The target was L-rhamnose mutarotase from Bacillales, with this sequence: MNATRQTMIRTAKLQPDKVDLYQKLHDGIPDINLKHMREAGIVSLRIFREGLTLFMIVETDSALEVSDRVVARELEERWHRLTGDCFAEFWTDANEIFNFSGT

The starting binder was a nanobody (VHH) of 119 residues: QVQLVESGGGLVQPGGSLRLSCAASGRSFRTYEMNWVRQPPGKGLEWVSGINGAGNSTTYADSVEGRFTIIRDNDKKMVYLQMTSLKTEDTAVYYCARTSLFTPKLYYEGQGTQVTVSS

The two are predicted to dock like this:
């Protein structure tokens, strides 16, 4: 296992009338938010939806984190507010209960 | 703007207990991960504890595990640090900090609250 890489899985639920808005927000995610993610060492962040349930899989590599990075705080807060207003149930951690590696 | 205000610090003897409070303002509090960090005299910041937005996953630094408990109340927009079995090494200014999922960087926005553990 690579000691600097980690995978996290989280779940949330959307309000029924916010599904299309949530998708539209992510279709147009600003470049500054993507920059923040890369500098934080996020290698991959994927969000899946089944019904109202969201599944997020995040892979990070701490070796890629920019330690002196600057966050555009007002833009981060705007993103957090717009996406957060869509939730009926906010992100919770999922526990891994089985892991098979065929290599 | 999100603001964080810490309180509840004070002078306590070794073995004593304190409960720190952090009052948050702003929208979407329950979507942020919340943390306690501390700065001992003449030293850098040290992460102490974290709690996810839902409040159902907590983490602790090895030096405080078993002695400190982080709790959040999303309806009141509060985070607490219940400290027990305090040691002189726990003397520090304690700060509440938040992070978000898309920008996992800790924001230190308050003045902190002083905890002093001494005879």
């Amino acid at each position: 296992m690579n000691a600097t890489r980690q995978t996290m899985i989280r779940t949330a639920k959307l309000q029924p009338d916010k599904v299309d808005l949530y998708q539209k927000l992510h279709d147009g995610i600003p470049d500054i938010n993507l920059k923040h993610m890369r500098e934080a060492g996020i290698v991959s962040l994927r969000i899946f939806r089944e019904g109202l349930t969201l599944f997020m899989i995040v892979e990070t590599d701490s070796a890629l984190e920019v330690s002196d990075r600057v966050v555009a705080r007002e833009l981060e807060e705007r993103w957090h507010r717009l996406t957060g207003d869509c939730f009926a149930e906010f992100w919770t951690d999922a526990n891994e209960i089985f892991n098979f590696s065929g290599t | 703007q999100v603001q964080l205000v810490e309180s509840g610090g004070g002078l306590v003897q070794p073995g004593g207990s304190l409960r720190l409070s952090c009052a948050a303002s702003g929208r979407s509090f329950r979507t942020y991960e919340m943390n306690w960090v501390r700065q001992p005299p003449g030293k850098g910041l040290e992460w102490v504890s974290g709690i996810n937005g839902a409040g159902n996953s907590t983490t602790y630094a090895d030096s405080v595990e078993g002695r400190f408990t982080i709790i959040r109340d999303n309806d009141k927009k509060m985070v607490y640090l219940q400290m027990t079995s305090l040691k002189t090494e726990d003397t520090a200014v304690y700060y509440c900090a938040r992070t978000s999922l898309f920008t996992p960087k800790l924001y230190y926005e308050g003045q902190g609250t002083q905890v002093t553990v001494s005879s």

The site combined helices, strands and loops. The nanobody's long third binding loop placed Leu101 and Phe102 against a largely hydrophobic patch around target Met37, Leu45 and Met56, then ran past target Arg69, Val71 and Glu76. Its first loop lay over target His80 and Phe90, and its second reached target Thr92 and Asp93. Residues are numbered sequentially along each chain, without an antibody numbering scheme.

All structures and outcomes here were computed, and none was tested in the laboratory. Each design carried one mutation in the binder and was compared with the reference, meaning the best design up to that point.

Aspartate in place of Ser57 came out behind the starting design in the prediction. The serine had touched target Asp93 and formed a hydrogen bond with it. The mutant could not be placed reliably on the target, so repulsion between the two carboxylates is only a plausible explanation.

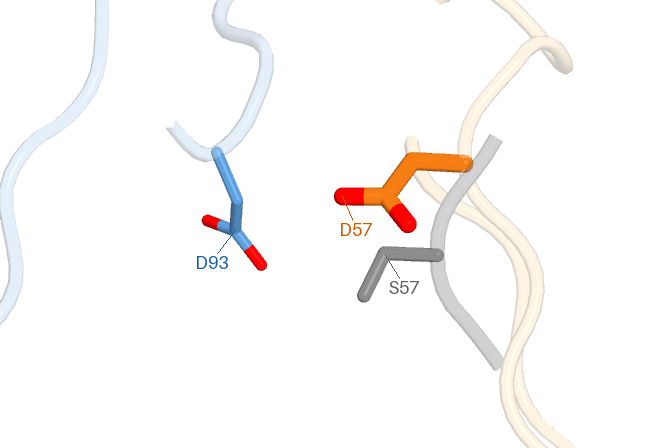
Aspartate in place of binder Ser57 near target Asp93, with the old side chain gray, the new one orange and the target blue. The close-ups each come from a single predicted structure, whose polar contacts are dashed; the text counts only contacts that most of the models share.

Threonine in place of Ser28 came out about level and was not kept. The serine had only grazed target His80, Arg81 and Asp85, whereas threonine, with its extra methyl group, rested against His80 and Arg81. The closer contact brought no predicted benefit.

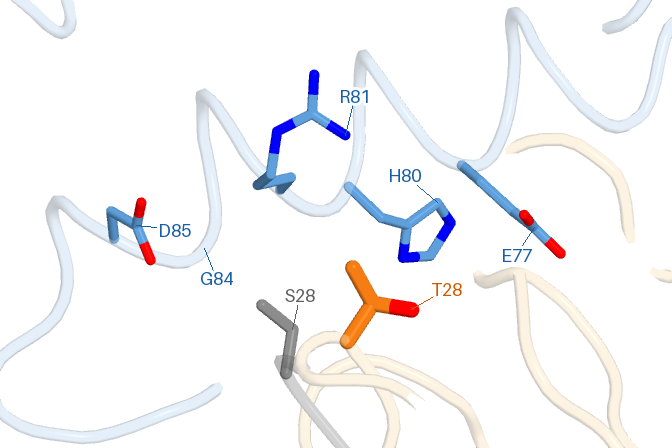
Threonine in place of binder Ser28, with target His80, Arg81 and Asp85.

Lysine in place of Ser57 also left the prediction about even, and the reference stood. Lysine stayed in contact with target Asp93 but lacked the serine's hydrogen bond. Despite their opposite charges, the two side chains formed no salt bridge.

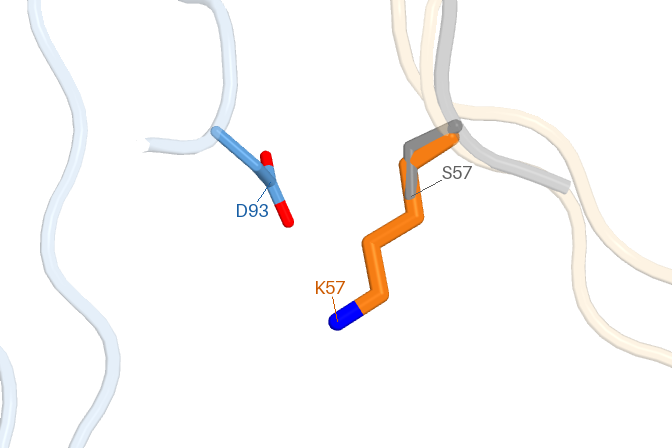
Lysine in place of binder Ser57, beside target Asp93.

With tyrosine in place of Glu33, the design fell behind. The glutamate had formed a salt bridge with target Arg10, which a neutral, bulky ring cannot reproduce. That loss is the likely cause, although the modelled complex was too uncertain to show what the tyrosine did.

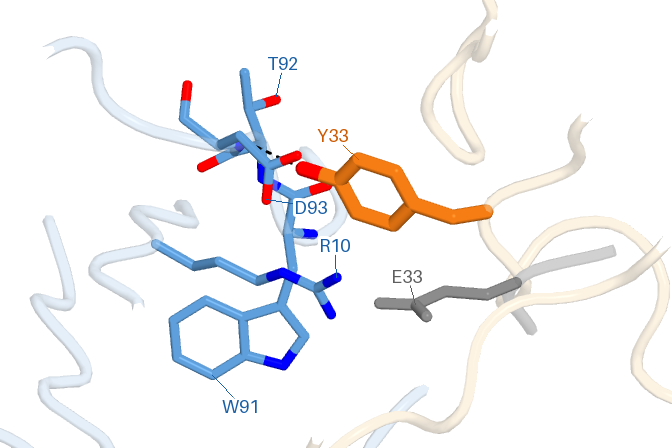
Tyrosine in place of binder Glu33, with target Arg10, Trp91, Thr92 and Asp93.

Arginine in place of Pro104 came out ahead in the prediction and was carried forward. Proline had rested on target Ala40, with a hydrogen bond from its backbone to target Arg69. Arginine preserved both, donated a hydrogen bond to the Ala40 backbone and extended across target Ile42 and Thr60. The backbone of binder Thr103 also gained a bond to target Arg69, while binder Leu101 lost touch with target Trp91. The long side chain probably helped by using surface beyond proline's reach.

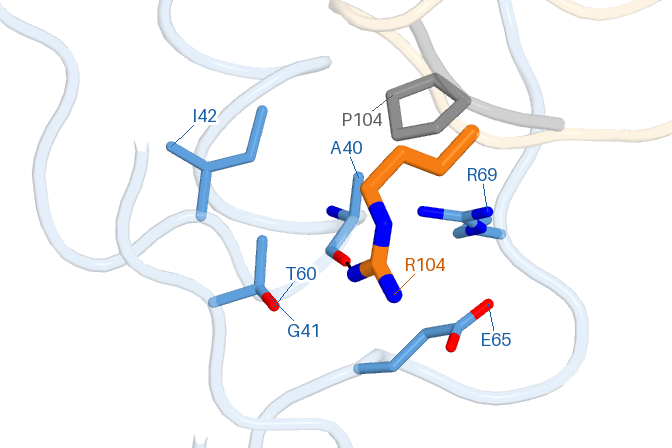
Arginine in place of binder Pro104, with target Ala40, Ile42, Thr60 and Arg69.

Glutamine in place of Leu101 moved the design ahead again, giving a reference with both Gln101 and Arg104. In the previous reference, leucine had lain against target Met8 and Met56. Glutamine instead met target Arg10 and hydrogen-bonded to it, suggesting that a polar acceptor suited this edge of the hydrophobic patch. Nearby, binder Arg98 gained a salt bridge to target Glu76, and binder Ser100 exchanged its hydrogen bond with that glutamate for simple contact.

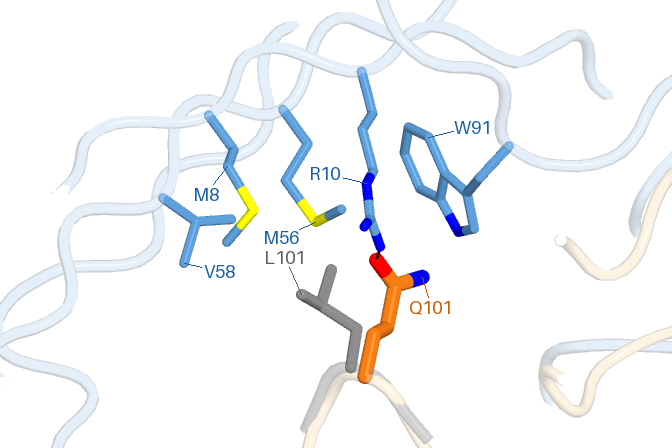
Glutamine in place of binder Leu101, with target Met8, Arg10 and Met56.

Arginine in place of Lys105 came out behind this reference. Both residues touched target Val71 and hydrogen-bonded to the backbone of target Arg69, but the new side chain also brought its positive charge close to that of Arg69. Repulsion may explain why so conservative a mutation had a cost.

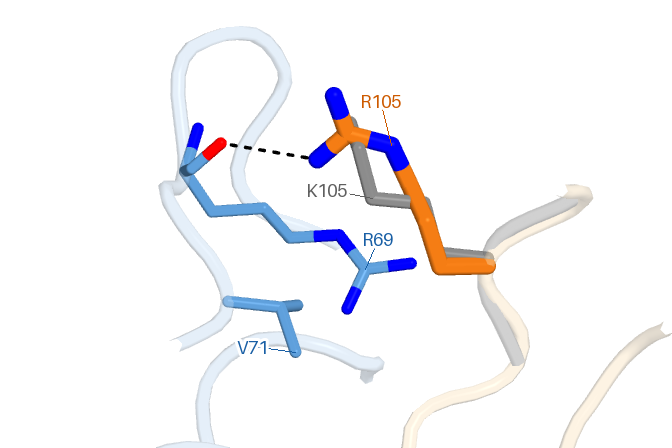
Arginine in place of binder Lys105, with target Arg69 and Val71.

Glutamine in place of Thr103 put the design far behind in the prediction. Threonine had nestled among target His36, Val71 and Glu76, with a hydrogen bond to Glu76. Glutamine kept the backbone bond to target Arg69 but lost the Glu76 bond and the His36 contact, and binder Arg98 lost its salt bridge to target Glu76. The longer side chain probably could not put a donor where the hydroxyl had been.

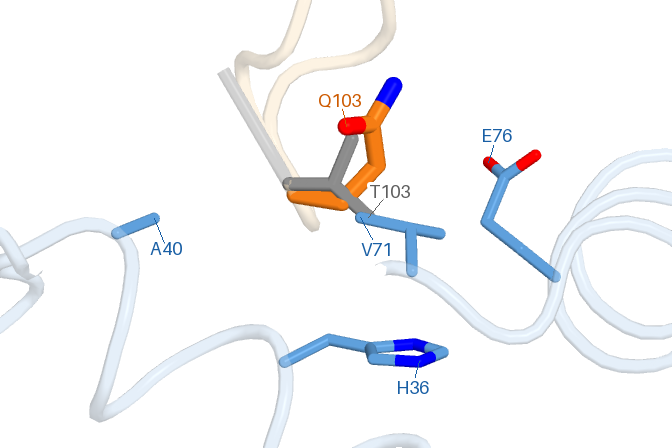
Glutamine in place of binder Thr103, with target His36, Val71 and Glu76.

Glutamate in place of Thr103 likewise came out far behind. It too gave up the contact with target His36 and the hydrogen bond to target Glu76, and it set a negative charge beside that acidic residue. The salt bridge from binder Arg98 to Glu76 again disappeared. Since neutral glutamine also fared badly, repulsion was probably only part of the problem.

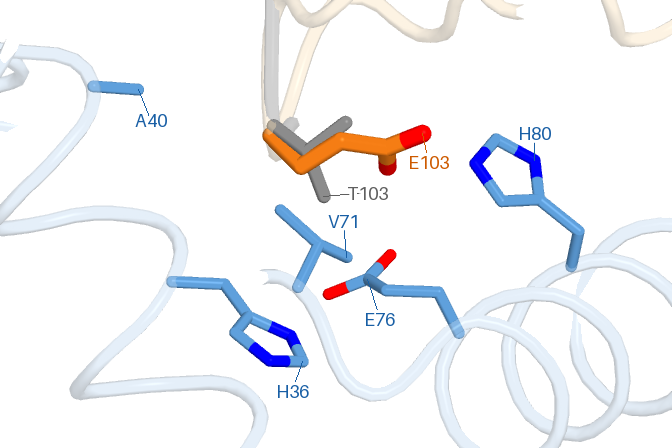
Glutamate in place of binder Thr103, with target His36, Val71, Glu76 and His80.

The design with histidine in place of Tyr32 fell far behind the reference. Either ring lay against target His80, so the differences showed up in other residues. Binder Thr31 lost its hydrogen bond and contact with His80, and binder Arg98 lost its salt bridge to target Glu76. The larger tyrosine may have held this region in position.

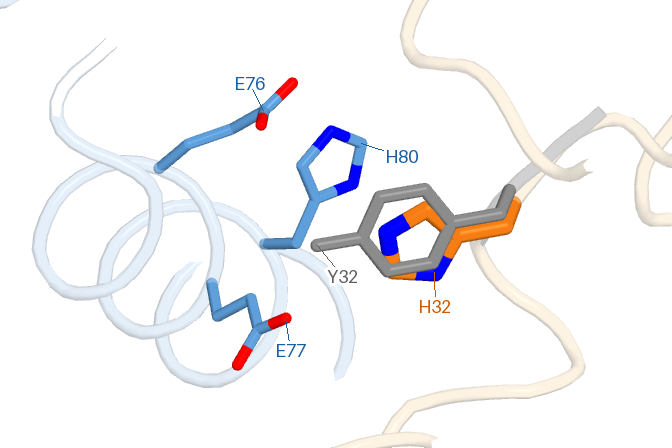
Histidine in place of binder Tyr32, with target Glu76, Glu77 and His80.

Histidine in place of Thr31 came out behind. Threonine had hydrogen-bonded to target His80 while touching both it and target Phe90. Histidine kept those neighbours, bonded to the His80 backbone instead and reached target Gly84. Binder Ser28 and Tyr32 gained hydrogen bonds to target Glu77, but the salt bridge from binder Arg98 to target Glu76 was lost. The added contacts apparently did not repay the rearrangement.

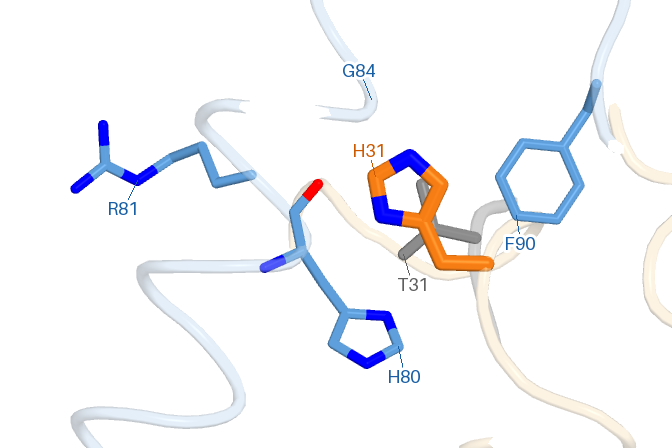
Histidine in place of binder Thr31, with target His80, Gly84 and Phe90.

Tyrosine in place of Thr103 landed far behind in the prediction. The ring retained threonine's neighbours, reached target Met37 and hydrogen-bonded to target Asn33, but the bond to target Glu76 was gone. So were the hydrogen bonds from binder Ser100 to target His80 and from binder Gln101 to target Arg10. Making room for the ring probably disturbed the rest of the loop.

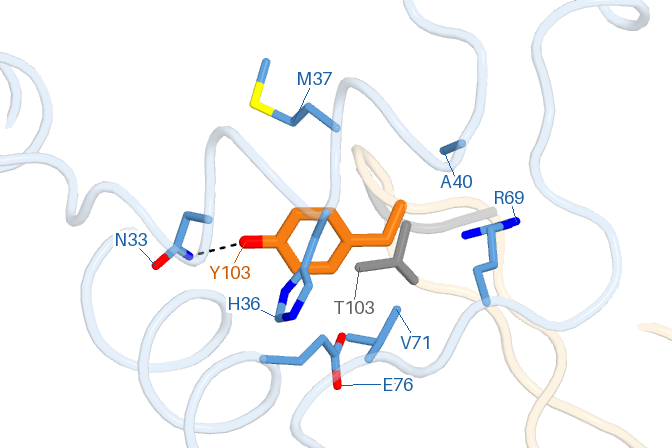
Tyrosine in place of binder Thr103, with target Asn33, His36, Met37 and Glu76.

Phenylalanine in place of Leu106 made no real difference to the prediction, and leucine stayed. Neither side chain had a consistent contact with the target. A residue can belong to a binding loop and still take little direct part in the interface.

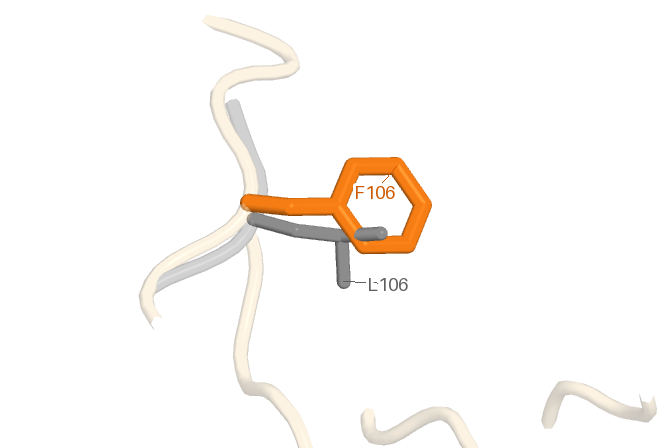
Phenylalanine in place of binder Leu106, with no target residue near enough to be drawn.

With aspartate in place of Phe102, the design came out behind. The aromatic ring had lain against target Met37, Leu45 and Met56, of which aspartate reached only Met37. A short, charged side chain covers little hydrophobic surface and is costly to remove from water, which probably accounted for the result.

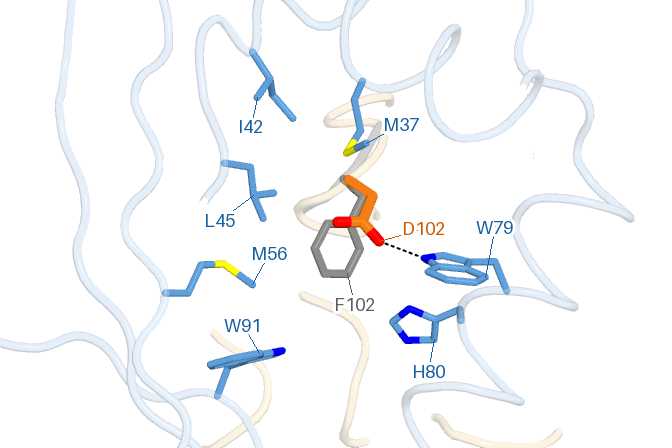
Aspartate in place of binder Phe102, with target Met37, Leu45, Met56 and Trp79.

Lysine in place of Ser57, now made alongside Gln101 and Arg104, came out ahead in the prediction and joined the reference. As before, lysine touched target Asp93 without the serine's hydrogen bond. This time binder Asn52 gained a hydrogen bond to Asp93, binder Asn56 gained one to its backbone, and binder Ala54 settled against target Thr92. A better seated second loop may have supplied the gain, though the contacts did not reveal why it depended on the other mutations.

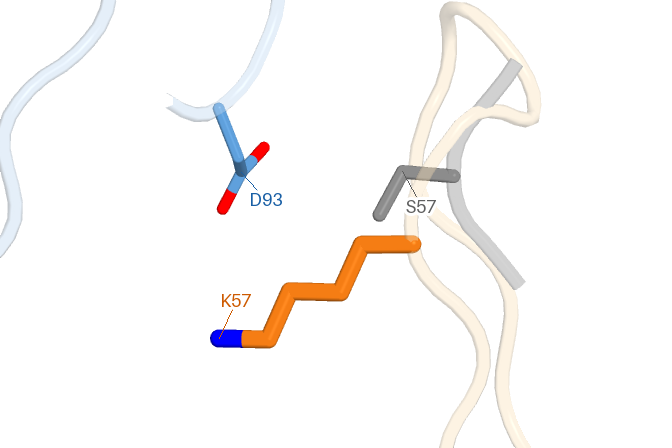
Lysine in place of binder Ser57, shown with target Asp93.

Leucine in place of Thr103 came out far behind the new reference. It made contact with target His36, Met37, Ala40 and Val71 but no longer touched or bonded to target Glu76. Farther away, binder Arg30 lost its hydrogen bonds to the backbone of target Gly84 and Phe87. Extra hydrophobic contact seemed a poor substitute for the hydroxyl.

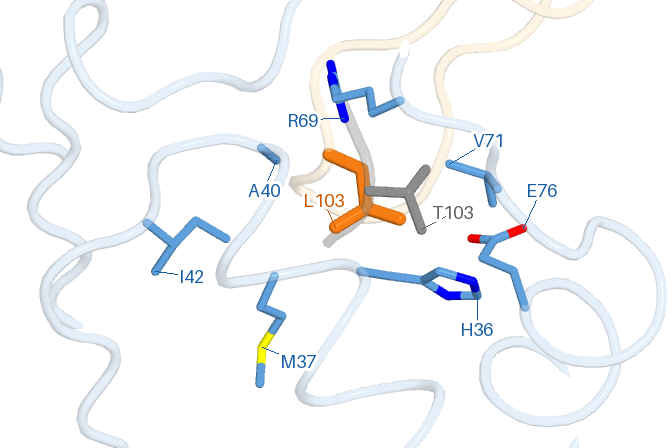
Leucine in place of binder Thr103, with target His36, Met37, Ala40, Val71 and Glu76.

Asparagine in place of Thr103 also left the design far behind. Although polar and close to threonine in size, it kept only the contact with target Val71 and the backbone bond to target Arg69, letting go of target His36 and Glu76. Binder Arg30 again lost its bonds to the target backbone. Polarity without threonine's geometry appeared to be insufficient.

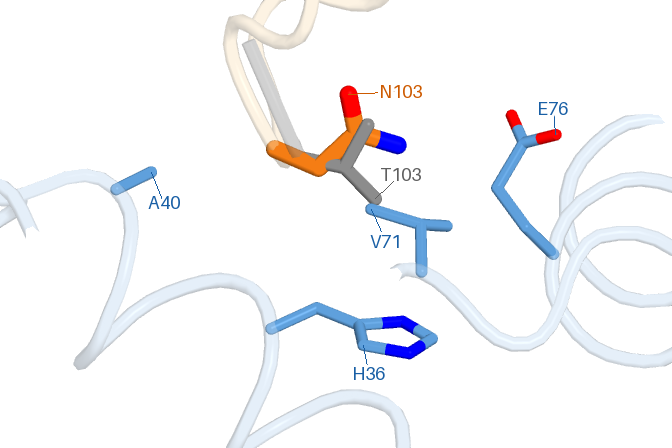
Asparagine in place of binder Thr103, with target His36, Ala40, Val71 and Glu76.

Threonine in place of Ser100 came out far behind in the prediction. Serine had touched target Glu76 and His80 and hydrogen-bonded to His80. Threonine still touched the histidine but bonded to Glu76, and binder Arg30 lost its hold on target Gly84, Phe87 and Phe90. An added methyl group in a tight space may have shifted the way the nanobody sat.

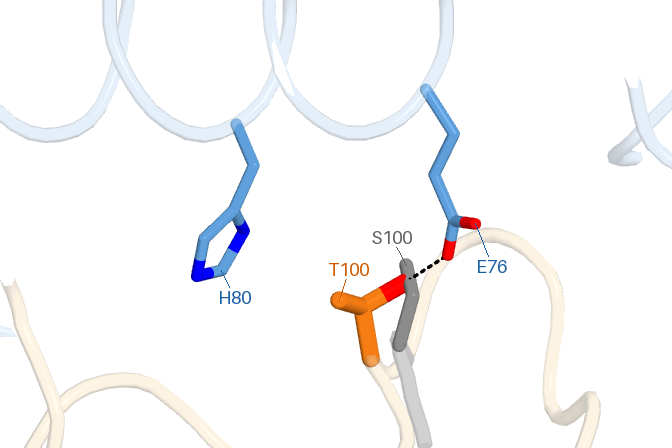
Threonine in place of binder Ser100, with target Glu76 and His80.

The best design overall carried lysine in place of Ser57, glutamine in place of Leu101 and arginine in place of Pro104. It came out far ahead of the start in the prediction, and its interface was modelled with confidence.

Its sequence was: QVQLVESGGGLVQPGGSLRLSCAASGRSFRTYEMNWVRQPPGKGLEWVSGINGAGNKTTYADSVEGRFTIIRDNDKKMVYLQMTSLKTEDTAVYYCARTSQFTRKLYYEGQGTQVTVSS

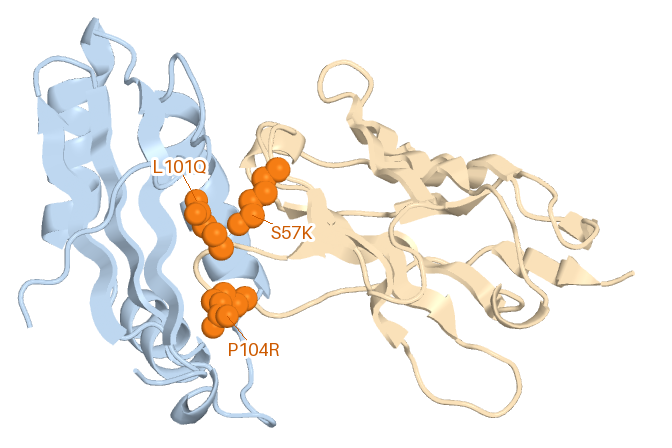
The whole final complex, with the target pale blue, the binder pale orange and the side chains that differ from the start as orange spheres.

For this target, the predictions favored a third binding loop with small hydroxyl side chains at binder positions 100 and 103, serine facing target His80 and threonine facing target Glu76. Every replacement tried for Thr103 lost the hydrogen bond to Glu76 and fell far behind. Around these two, the preferred residues were glutamine at 101 to accept a hydrogen bond from target Arg10, phenylalanine at 102 to cover the hydrophobic patch, and arginine at 104 to reach target Ala40, Ile42 and Thr60. Lysine was preferred to arginine at 105, while position 106 tolerated either hydrophobic residue examined.

Elsewhere, the predictions favored keeping binder Thr31 and Tyr32 against target His80 and binder Glu33 paired with target Arg10. Lysine at binder position 57 suited target Asp93 once Gln101 and Arg104 were present. The salt bridge from binder Arg98 to target Glu76 vanished in several designs that fell behind, although Arg98 itself was never mutated. The changes to avoid were acidic residues beside target Glu76 or Asp93, a positive charge crowding target Arg69, a short charged residue on the hydrophobic patch, and added bulk at binder positions 31, 100 and 103, even where it made new contacts.